Side-chain swaps in a minibinder against a DUF1935 protein

Target, a DUF1935 domain-containing protein from Strigomonadinae (possibly one domain of it): MTIDEKKRKKGKKGKEEKNAAGEELQVASPPGFLYRLVNHSQGRWYFYNDTKDYVMVVTGYFGPKSLMTCLPPAKMWREMPSGLVLMELVVEPLKTVPMLEGEPKDGFDLRFNAVPVKEAGHLV

Starting binder, 90 residues: MTTEELKERVRERFGDDDAFNLKSLEVVSEVELDGDPFVIELVSDDGDIEVTVFFFGPDVGSLDFRRFYLDDDDDDDDGRVAITVSATRI

Computed backbone of the complex, before any changes:
Amino acid sequence: MTIDEKKRKKGKKGKEEKNAAGEELQVASPPGFLYRLVNHSQGRWYFYNDTKDYVMVVTGYFGPKSLMTCLPPAKMWREMPSGLVLMELVVEPLKTVPMLEGEPKDGFDLRFNAVPVKEAGHLV
Amino acid sequence: MTTEELKERVRERFGDDDAFNLKSLEVVSEVELDGDPFVIELVSDDGDIEVTVFFFGPDVGSLDFRRFYLDDDDDDDDGRVAITVSATRI
Repeated sequence: MTIDEKKRKKGKKGKEEKNAAGEELQVASPPGFLYRLVNHSQGRWYFYNDTKDYVMVVTGYFGPKSLMTCLPPAKMWREMPSGLVLMELVVEPLKTVPMLEGEPKDGFDLRFNAVPVKEAGHLV
Repeated sequence: MTTEELKERVRERFGDDDAFNLKSLEVVSEVELDGDPFVIELVSDDGDIEVTVFFFGPDVGSLDFRRFYLDDDDDDDDGRVAITVSATRI
């Protein structure tokens, strides 16, 4: 297995149209908060919540021609009439959770929402 | 957190997991906000494992991460993608 083929599979990582929040400065002192892990041999995505203070809600938006399926405990549905595929995954603190199997084509959009455990864990 | 500390944290968490075959990790991209890491992408030596690390600040309630093709003119889908990242304060 050569580096060349794996680099192409990664795709290019650009910041050409970066829309990072410029409204207020973000202070990043802690370790990473959320990890997306892709195992290309399995064709699977996993998310790891590297916090003890937040529940992470991951929402995926994929094109209508994408051929993939969610993995438990992720939920999936198709929005009609557009045909878009939506997925939702809830990742508890310090847990690694699978999301999907397959490889999305034509790009994707992911939204992450961090819910403080004090609001979720204390209320349960 | 330094890049080397991040790599060690990933290896420590996943190094015993056969699904993640972590031999060595290389940083392939980094997006910074105000001098601090915001999004870092890592790849294993054989390219089989891709890890994207998102650094949420304490006041960030959501983050959008979009990957799409850069050129839809008549490109042949040769793997050119763009990544945009935005964060919303709560």

The binder starts with its strand 3 paired along target F33 to H40 and its strand 4 along target F108 to A114. Its first helix rests against target Y35, L37, Y48 and T96. All structures and binding outcomes here are computed, not measured.

Each candidate is built on the current lead, the best design so far, and compared with it. Residues belong to the binder unless introduced as the target's.

1. Problem: In E30D/F56L/R67Q/G79E, loop residue F56 starts against target F33, L34, F112 and A114, and R67 near target R36. Positions 30 and 79 have no steady partners. Would dropping this candidate mean missing a better binder? Solution: No, predicted binding is about the same. L56 settles on target L34 and M56, Q67 removes a like-charge pairing, and D30 and E79 reach target K6 and K10 respectively. Gains and losses may cancel.

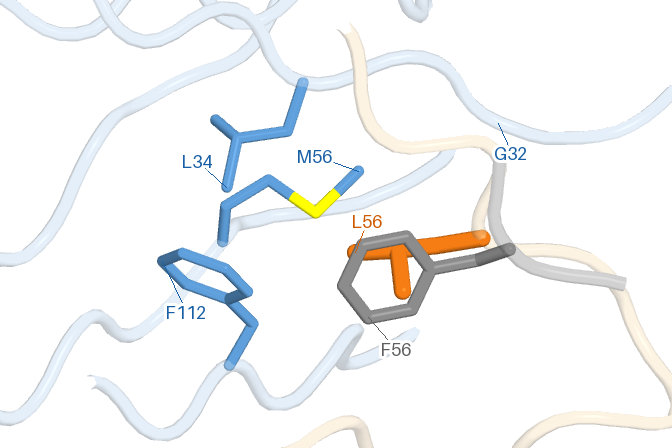
F56L near target G32, L34, M56 and F112, with the old side chain gray, the new one orange and target residues blue. Each close-up shows one of several predicted models, with close polar atoms joined by dashes; a bond that most other predictions lack is treated as absent in the text.

2. Problem: V10 rests on target Y35 and I49 on target N39, while F68 and R89 contribute little contact. Is binding impaired by V10F/I49L/F68I/R89Q? Solution: No, it is predicted to be preserved. F10 extends to target L37, but L49 only grazes target V38. Helix 1 apparently has room for a larger hydrophobic group.

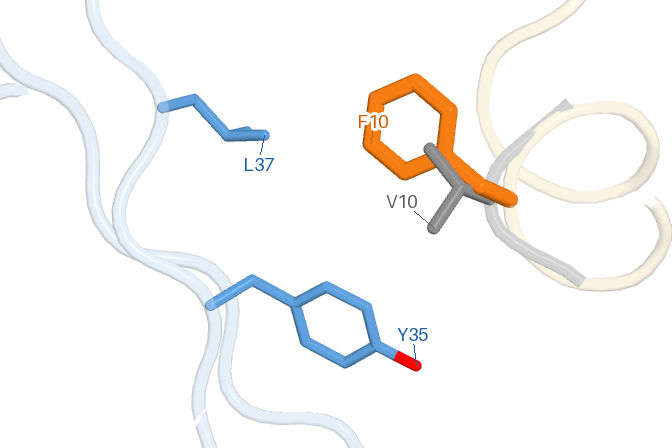
V10F beside target Y35 and L37.

3. Problem: On strand 3, E50 forms a salt bridge with target R36 and a hydrogen bond with target H40, and T52 pairs with the backbone of target R36. Does E50D/T52M affect binding? Solution: It doesn't appear to in the prediction. D50 loses the histidine bond, but the salt bridge and strand pairing survive, which may be enough.

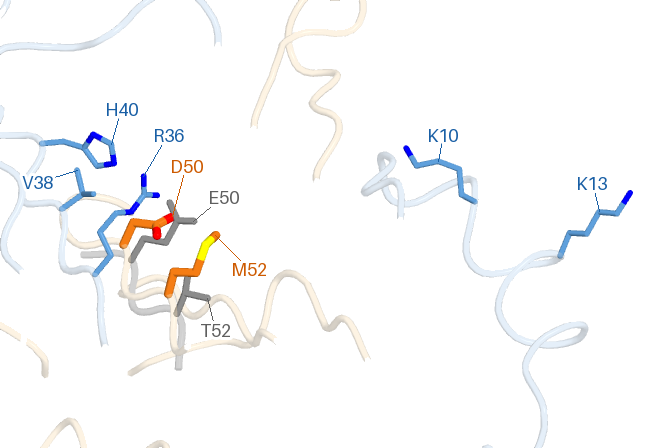
E50D/T52M with target R36, V38 and H40.

4. Problem: E50D/V53T/F56Y/V60T alters the salt-bridging E50, V53 on target Y35, the well-packed F56, and V60 at the fringe of target A114. Would discarding it cost us a better binder? Solution: No, predicted binding declines sharply. D50 loses its salt bridge, T53 sets a hydroxyl against the tyrosine, and Y56 leaves target F33, L34 and F112. Adding polarity to hydrophobic contacts is a plausible cause.

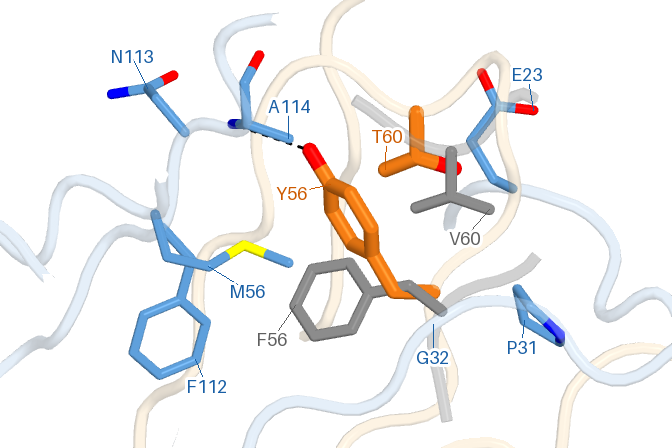
F56Y/V60T near target G32, M56, F112 and A114.

5. Problem: Loop residue A19 hydrogen-bonds through its backbone to target N39, and V28 has no steady partner. Does A19R/V28A impair binding? Solution: Not at all; predicted binding is enhanced, and this becomes the current lead. R19 keeps the bond and also lies against target Y46. Arginine's long chain and flat tip suit an aromatic ring, making it the likelier contributor, though neither swap is tested alone.

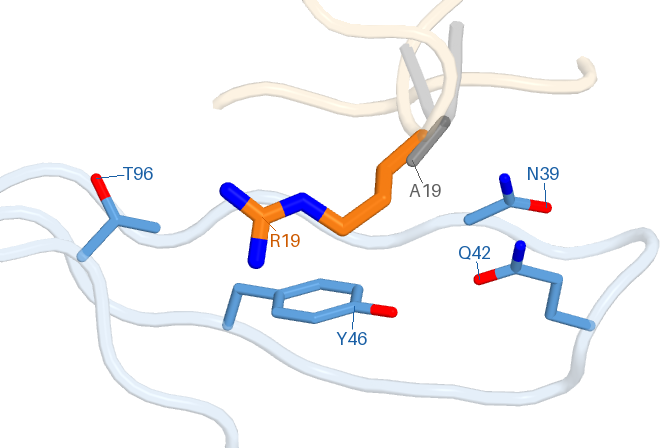
A19R beside target N39 and Y46.

6. Problem: F55 touches target P30 and G32, L63 touches target F112, and F65 covers target F108, L110 and F112. E30 is away from the interface. Does E30V/F55M/L63I/F65Y change how the binder binds? Solution: It seems to: predicted binding improves, and all four swaps enter the current lead. M55 packs on target F33, I63 stays on target F112, and Y65 retains target F108 and L110. Flexible methionine may fit better, and isoleucine and valine favor strands, but their shares cannot be separated.

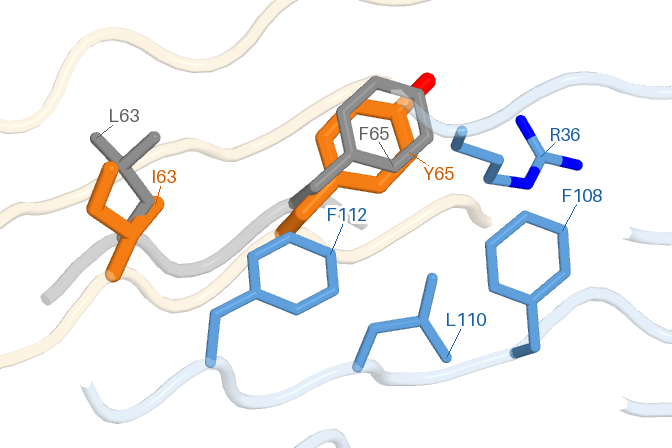
F65Y/L63I near target F108, L110 and F112.

7. Problem: R19P/F56V/G57S/I63L changes R19 on target Y46, F56 among target P31, L34, M56, F112 and A114, the lightly engaged G57, and I63 on target F112. Would dropping it forfeit a better binder? Solution: No, modelled binding falls steeply. P19 loses its contacts, and V56 keeps only a backbone bond to target G32. L63 retains its partner, so the losses at 19 and 56 are the likelier causes.

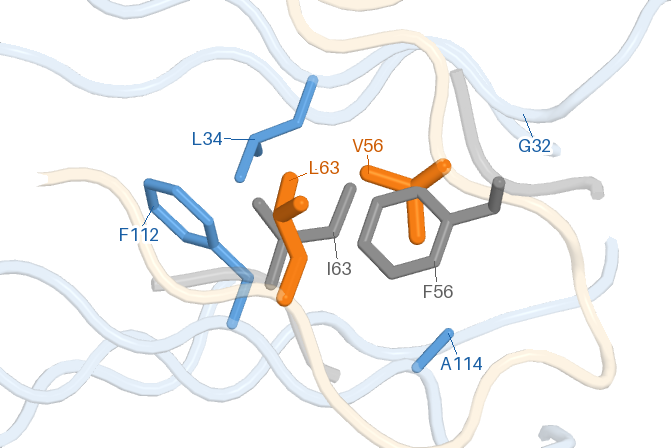
F56V/I63L near target G32, L34, F112 and A114.

8. Problem: V51 packs on target Y35 and L37, F56 fills its hydrophobic patch, P58 touches target S29, and R67 sits near target R36. Is binding impaired by V51A/F56L/P58V/R67E? Solution: Yes, according to the prediction. E67 gains salt bridges with target K10 and R36, but E50 loses its own, and A51 hardly reaches target L37. L56 keeps most of the patch. The new charge pairs seem not to make up for thinner packing.

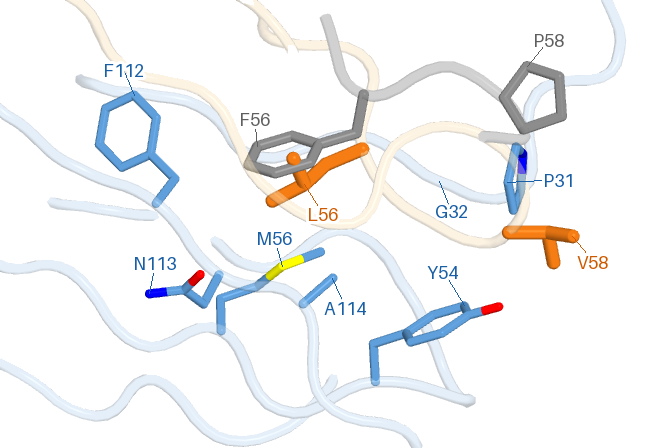
F56L/P58V near target P31, Y54, M56 and F112.

9. Problem: R19 lies on target Y46, and E50 pairs with target R36. Does R19Q/E50D affect binding? Solution: It seems to: predicted binding weakens. Q19 leaves the tyrosine and D50 loses the salt bridge. Aspartate holds that bridge in candidate 3 but not in 4, so its shorter reach may be unreliable.

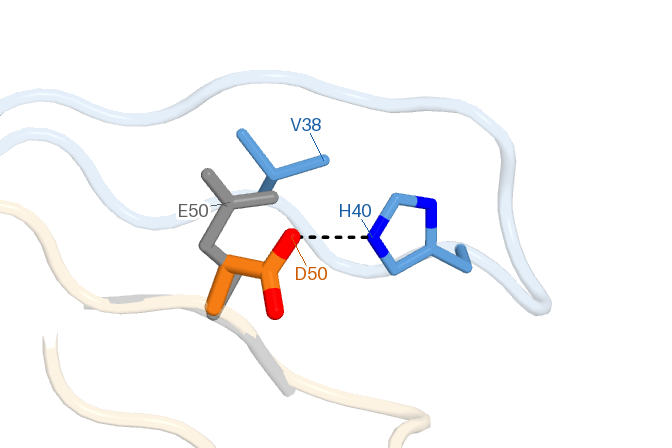
E50D beside target V38 and H40.

10. Problem: In S29R/G61P/R80E/I83S, only G61 starts with a steady contact, a backbone bond to target A114. Would leaving this candidate out mean missing a better binder? Solution: Yes, keep it; it is predicted to bind better and becomes the current lead. P61 preserves the bond, S62 gains a hydrogen bond to target N113, and the other swaps make little or no contact. Proline may stiffen the approach to strand 4, although contacts alone do not explain the gain.

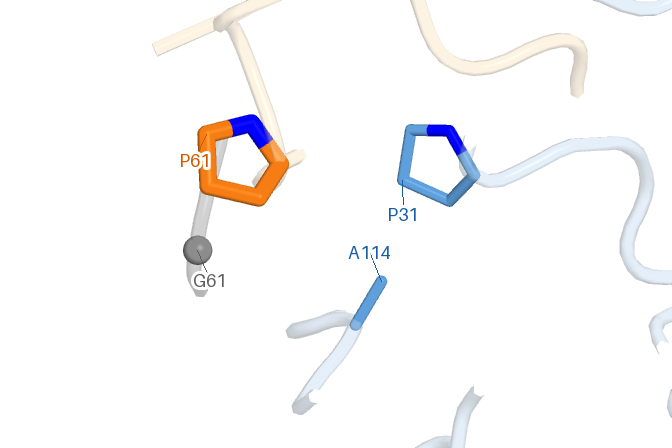
G61P near target P31 and A114.

11. Problem: V10 rests on target Y35, T52 pairs with target R36, F56 holds its patch, and V85 has no steady partner. Does V10N/T52I/F56L/V85R impair binding? Solution: Yes, severely in the model. N10 scarcely touches the tyrosine, R9 loses its bond to that residue, and the N-terminus comes unpaired from target E23 and L25. I52 and L56 both pack on the target. Since phenylalanine is tolerated at 10, asparagine's polarity is one suspect.

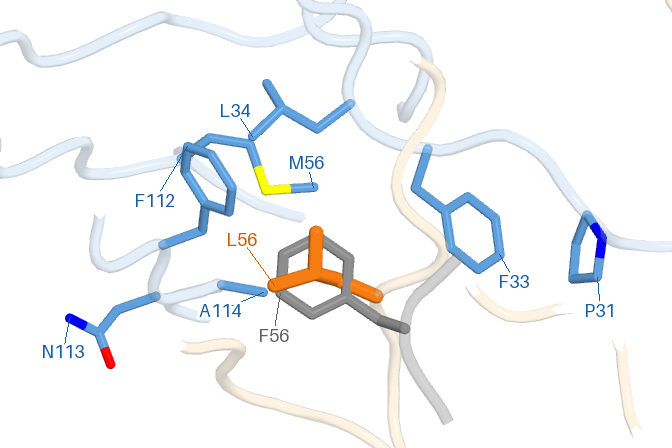
F56L among target L34, M56, F112 and A114.

12. Problem: G57 skims target P30 and P31, and Y69 lies on target K105 and G107. Does G57Y/Y69R influence binding? Solution: Apparently not; the prediction is about level. Y57 packs on target P31, R69 barely reaches target K105, and the N-terminal pairing is lost. These peripheral contacts look exchangeable.

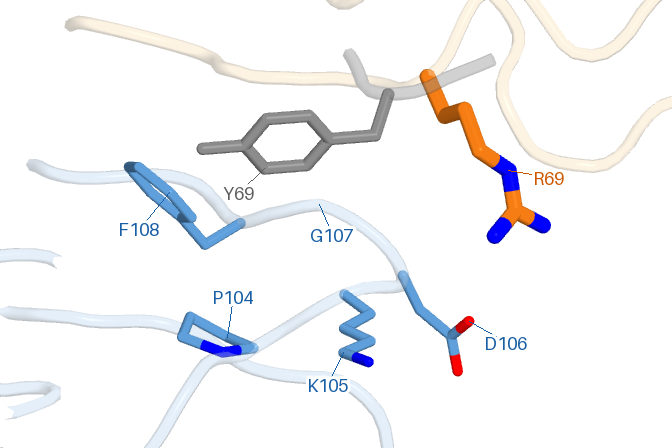
Y69R near target K105, D106 and G107.

13. Problem: I49A/V51Y/V53F/S83G changes strand 3 where I49 meets target N39, V51 meets target L37, and V53 meets target F33 and Y35. S83 just brushes target E5. Would dropping it lose a better binder? Solution: No, predicted binding is much weaker. A49 makes little contact, Y51 stays on target L37, and F53 loses target F33. Two rings replacing valines may crowd this face of the strand.

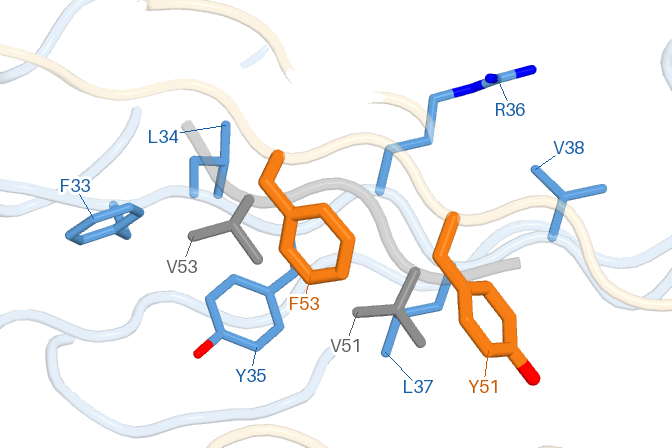
V53F/V51Y along target F33, Y35 and L37.

14. Problem: M1 touches target L25 and F33, D48 hydrogen-bonds to target H40 and S41, V51 meets target L37, and F56 occupies its patch. Is binding impaired by M1S/D48E/V51I/F56W? Solution: Yes, it is predicted to be. I51 keeps its partner and W56 packs broadly, but S1 disengages and E48 loses target S41. Glutamate may be too long for the bonds that aspartate makes in this loop.

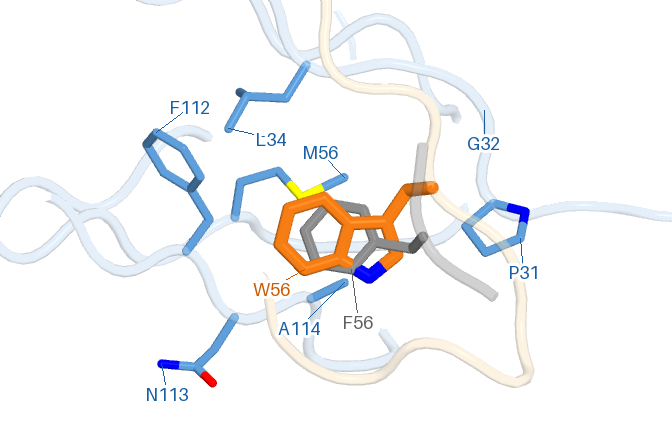
F56W among target L34, M56, F112, N113 and A114.

15. Problem: M1 meets target L25 and F33, F20 meets target L37 and Y46, D36 bonds to target Q26, and F54 packs on target L34 and F112. Does M1E/F20M/D36V/F54L affect binding? Solution: It seems to: computed binding weakens. E1 and V36 have no steady partners and M20 loses target Y46. L54 keeps its contacts, which points toward the other swaps.

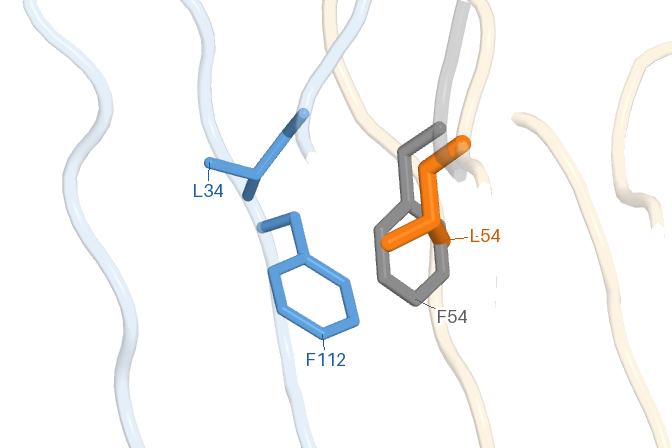
F54L beside target L34 and F112.

16. Problem: In E32L/F54L/P58E/A82L, E32 starts near the like-charged target E23, F54 on target L34 and F112, and P58 on target S29. A82 is free of the target. Would discarding it mean missing a better binder? Solution: No, predicted binding hardly changes. L32 reaches target K15 and E17, E58 touches target P31, and the N-terminus shifts its pairing. L54 again keeps its partners, suggesting that this position needs no ring.

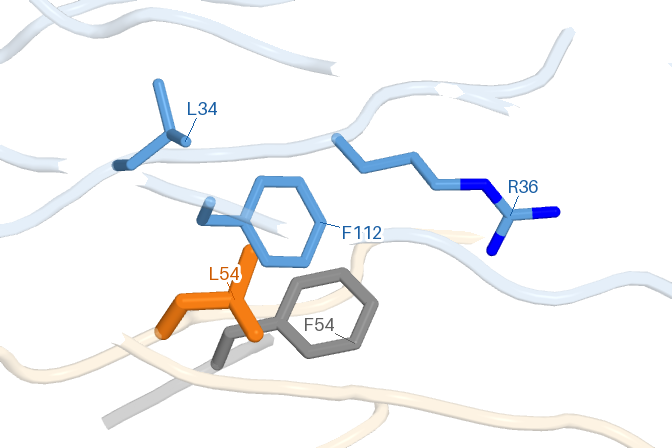
F54L with target L34, R36 and F112.

17. Problem: T2 brushes target E23 to L25, and T52 pairs with the backbone of target R36. Does T2W/T52L impair binding? Solution: Yes, the predicted loss is large. W2 moves onto target P30, the N-terminal pairing breaks, and L52 presses on target R36. That pairing is dispensable in candidate 12 and methionine is tolerated at 52, so the cause is uncertain. Branched hydrophobic groups may sit poorly beside the arginine.

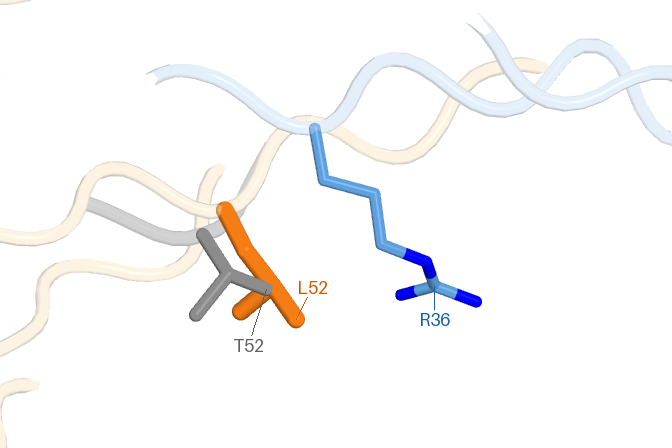
T52L beside target R36.

18. Problem: D36 bonds to target Q26 and D48 to target H40 and S41, while D64 and R66 form salt bridges with target R111 and D109 respectively. Does D36Y/D48H/D64Q/R66F affect binding? Solution: It seems to: predicted binding weakens. Y36 disengages, H48 keeps only part of the loop's bonding, and both salt bridges vanish. Lost charge complementarity along strand 4 is a likely contributor.

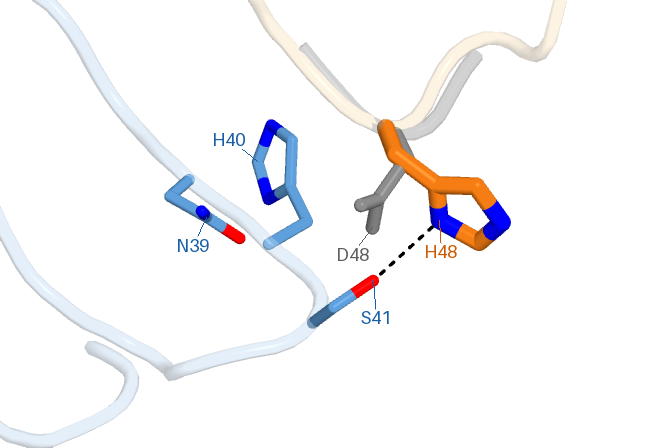
D48H near target N39, H40 and S41.

The best design overall is candidate 10, which also carries the swaps of candidates 5 and 6. It is predicted to bind far better than the starting binder, with a confidently modelled interface.

Final binder: MTTEELKERVRERFGDDDRFNLKSLEVARVVELDGDPFVIELVSDDGDIEVTVFMFGPDVPSIDYRRFYLDDDDDDDDGEVASTVSATRI

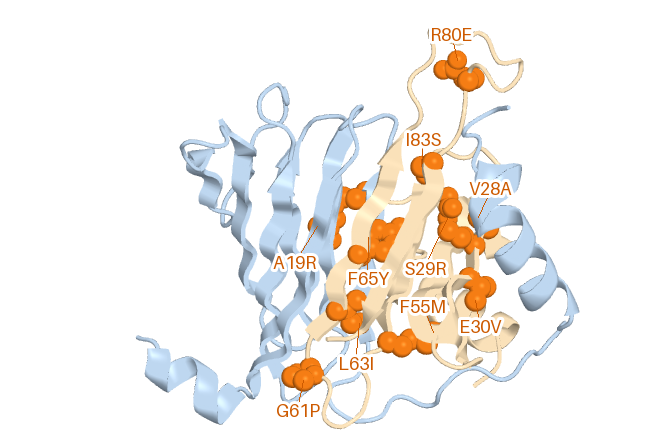
The final complex, with the target pale blue, the binder pale orange and side chains that differ from the start as orange spheres.

The predictions favor a binder that pairs strands with target L34 to H40 and target F108 to A114, then backs that pairing with fitted side chains. Because swaps come in groups, each preference is an inference.

Hydrophobic residues appear to carry the core: compact valines at 51 and 53, phenylalanine or leucine at 54, methionine at 55, phenylalanine at 56, isoleucine at 63 and an aromatic at 65. Position 10 favors a nonpolar group against target Y35, while F14, R19 and F20 cover target L37, Y46 and Y48. Proline suits position 61.

Around this core, the predictions favor D48 at target S41, E50 at target R36, D64 at target R111 and R66 at target D109. They argue against polar groups at 10 and 53, a small residue at 56, alanine at 51, rings at 51 and 53 together, and leucine or isoleucine at 52, as well as giving up the packing on target Y46 or the salt bridges of strand 4.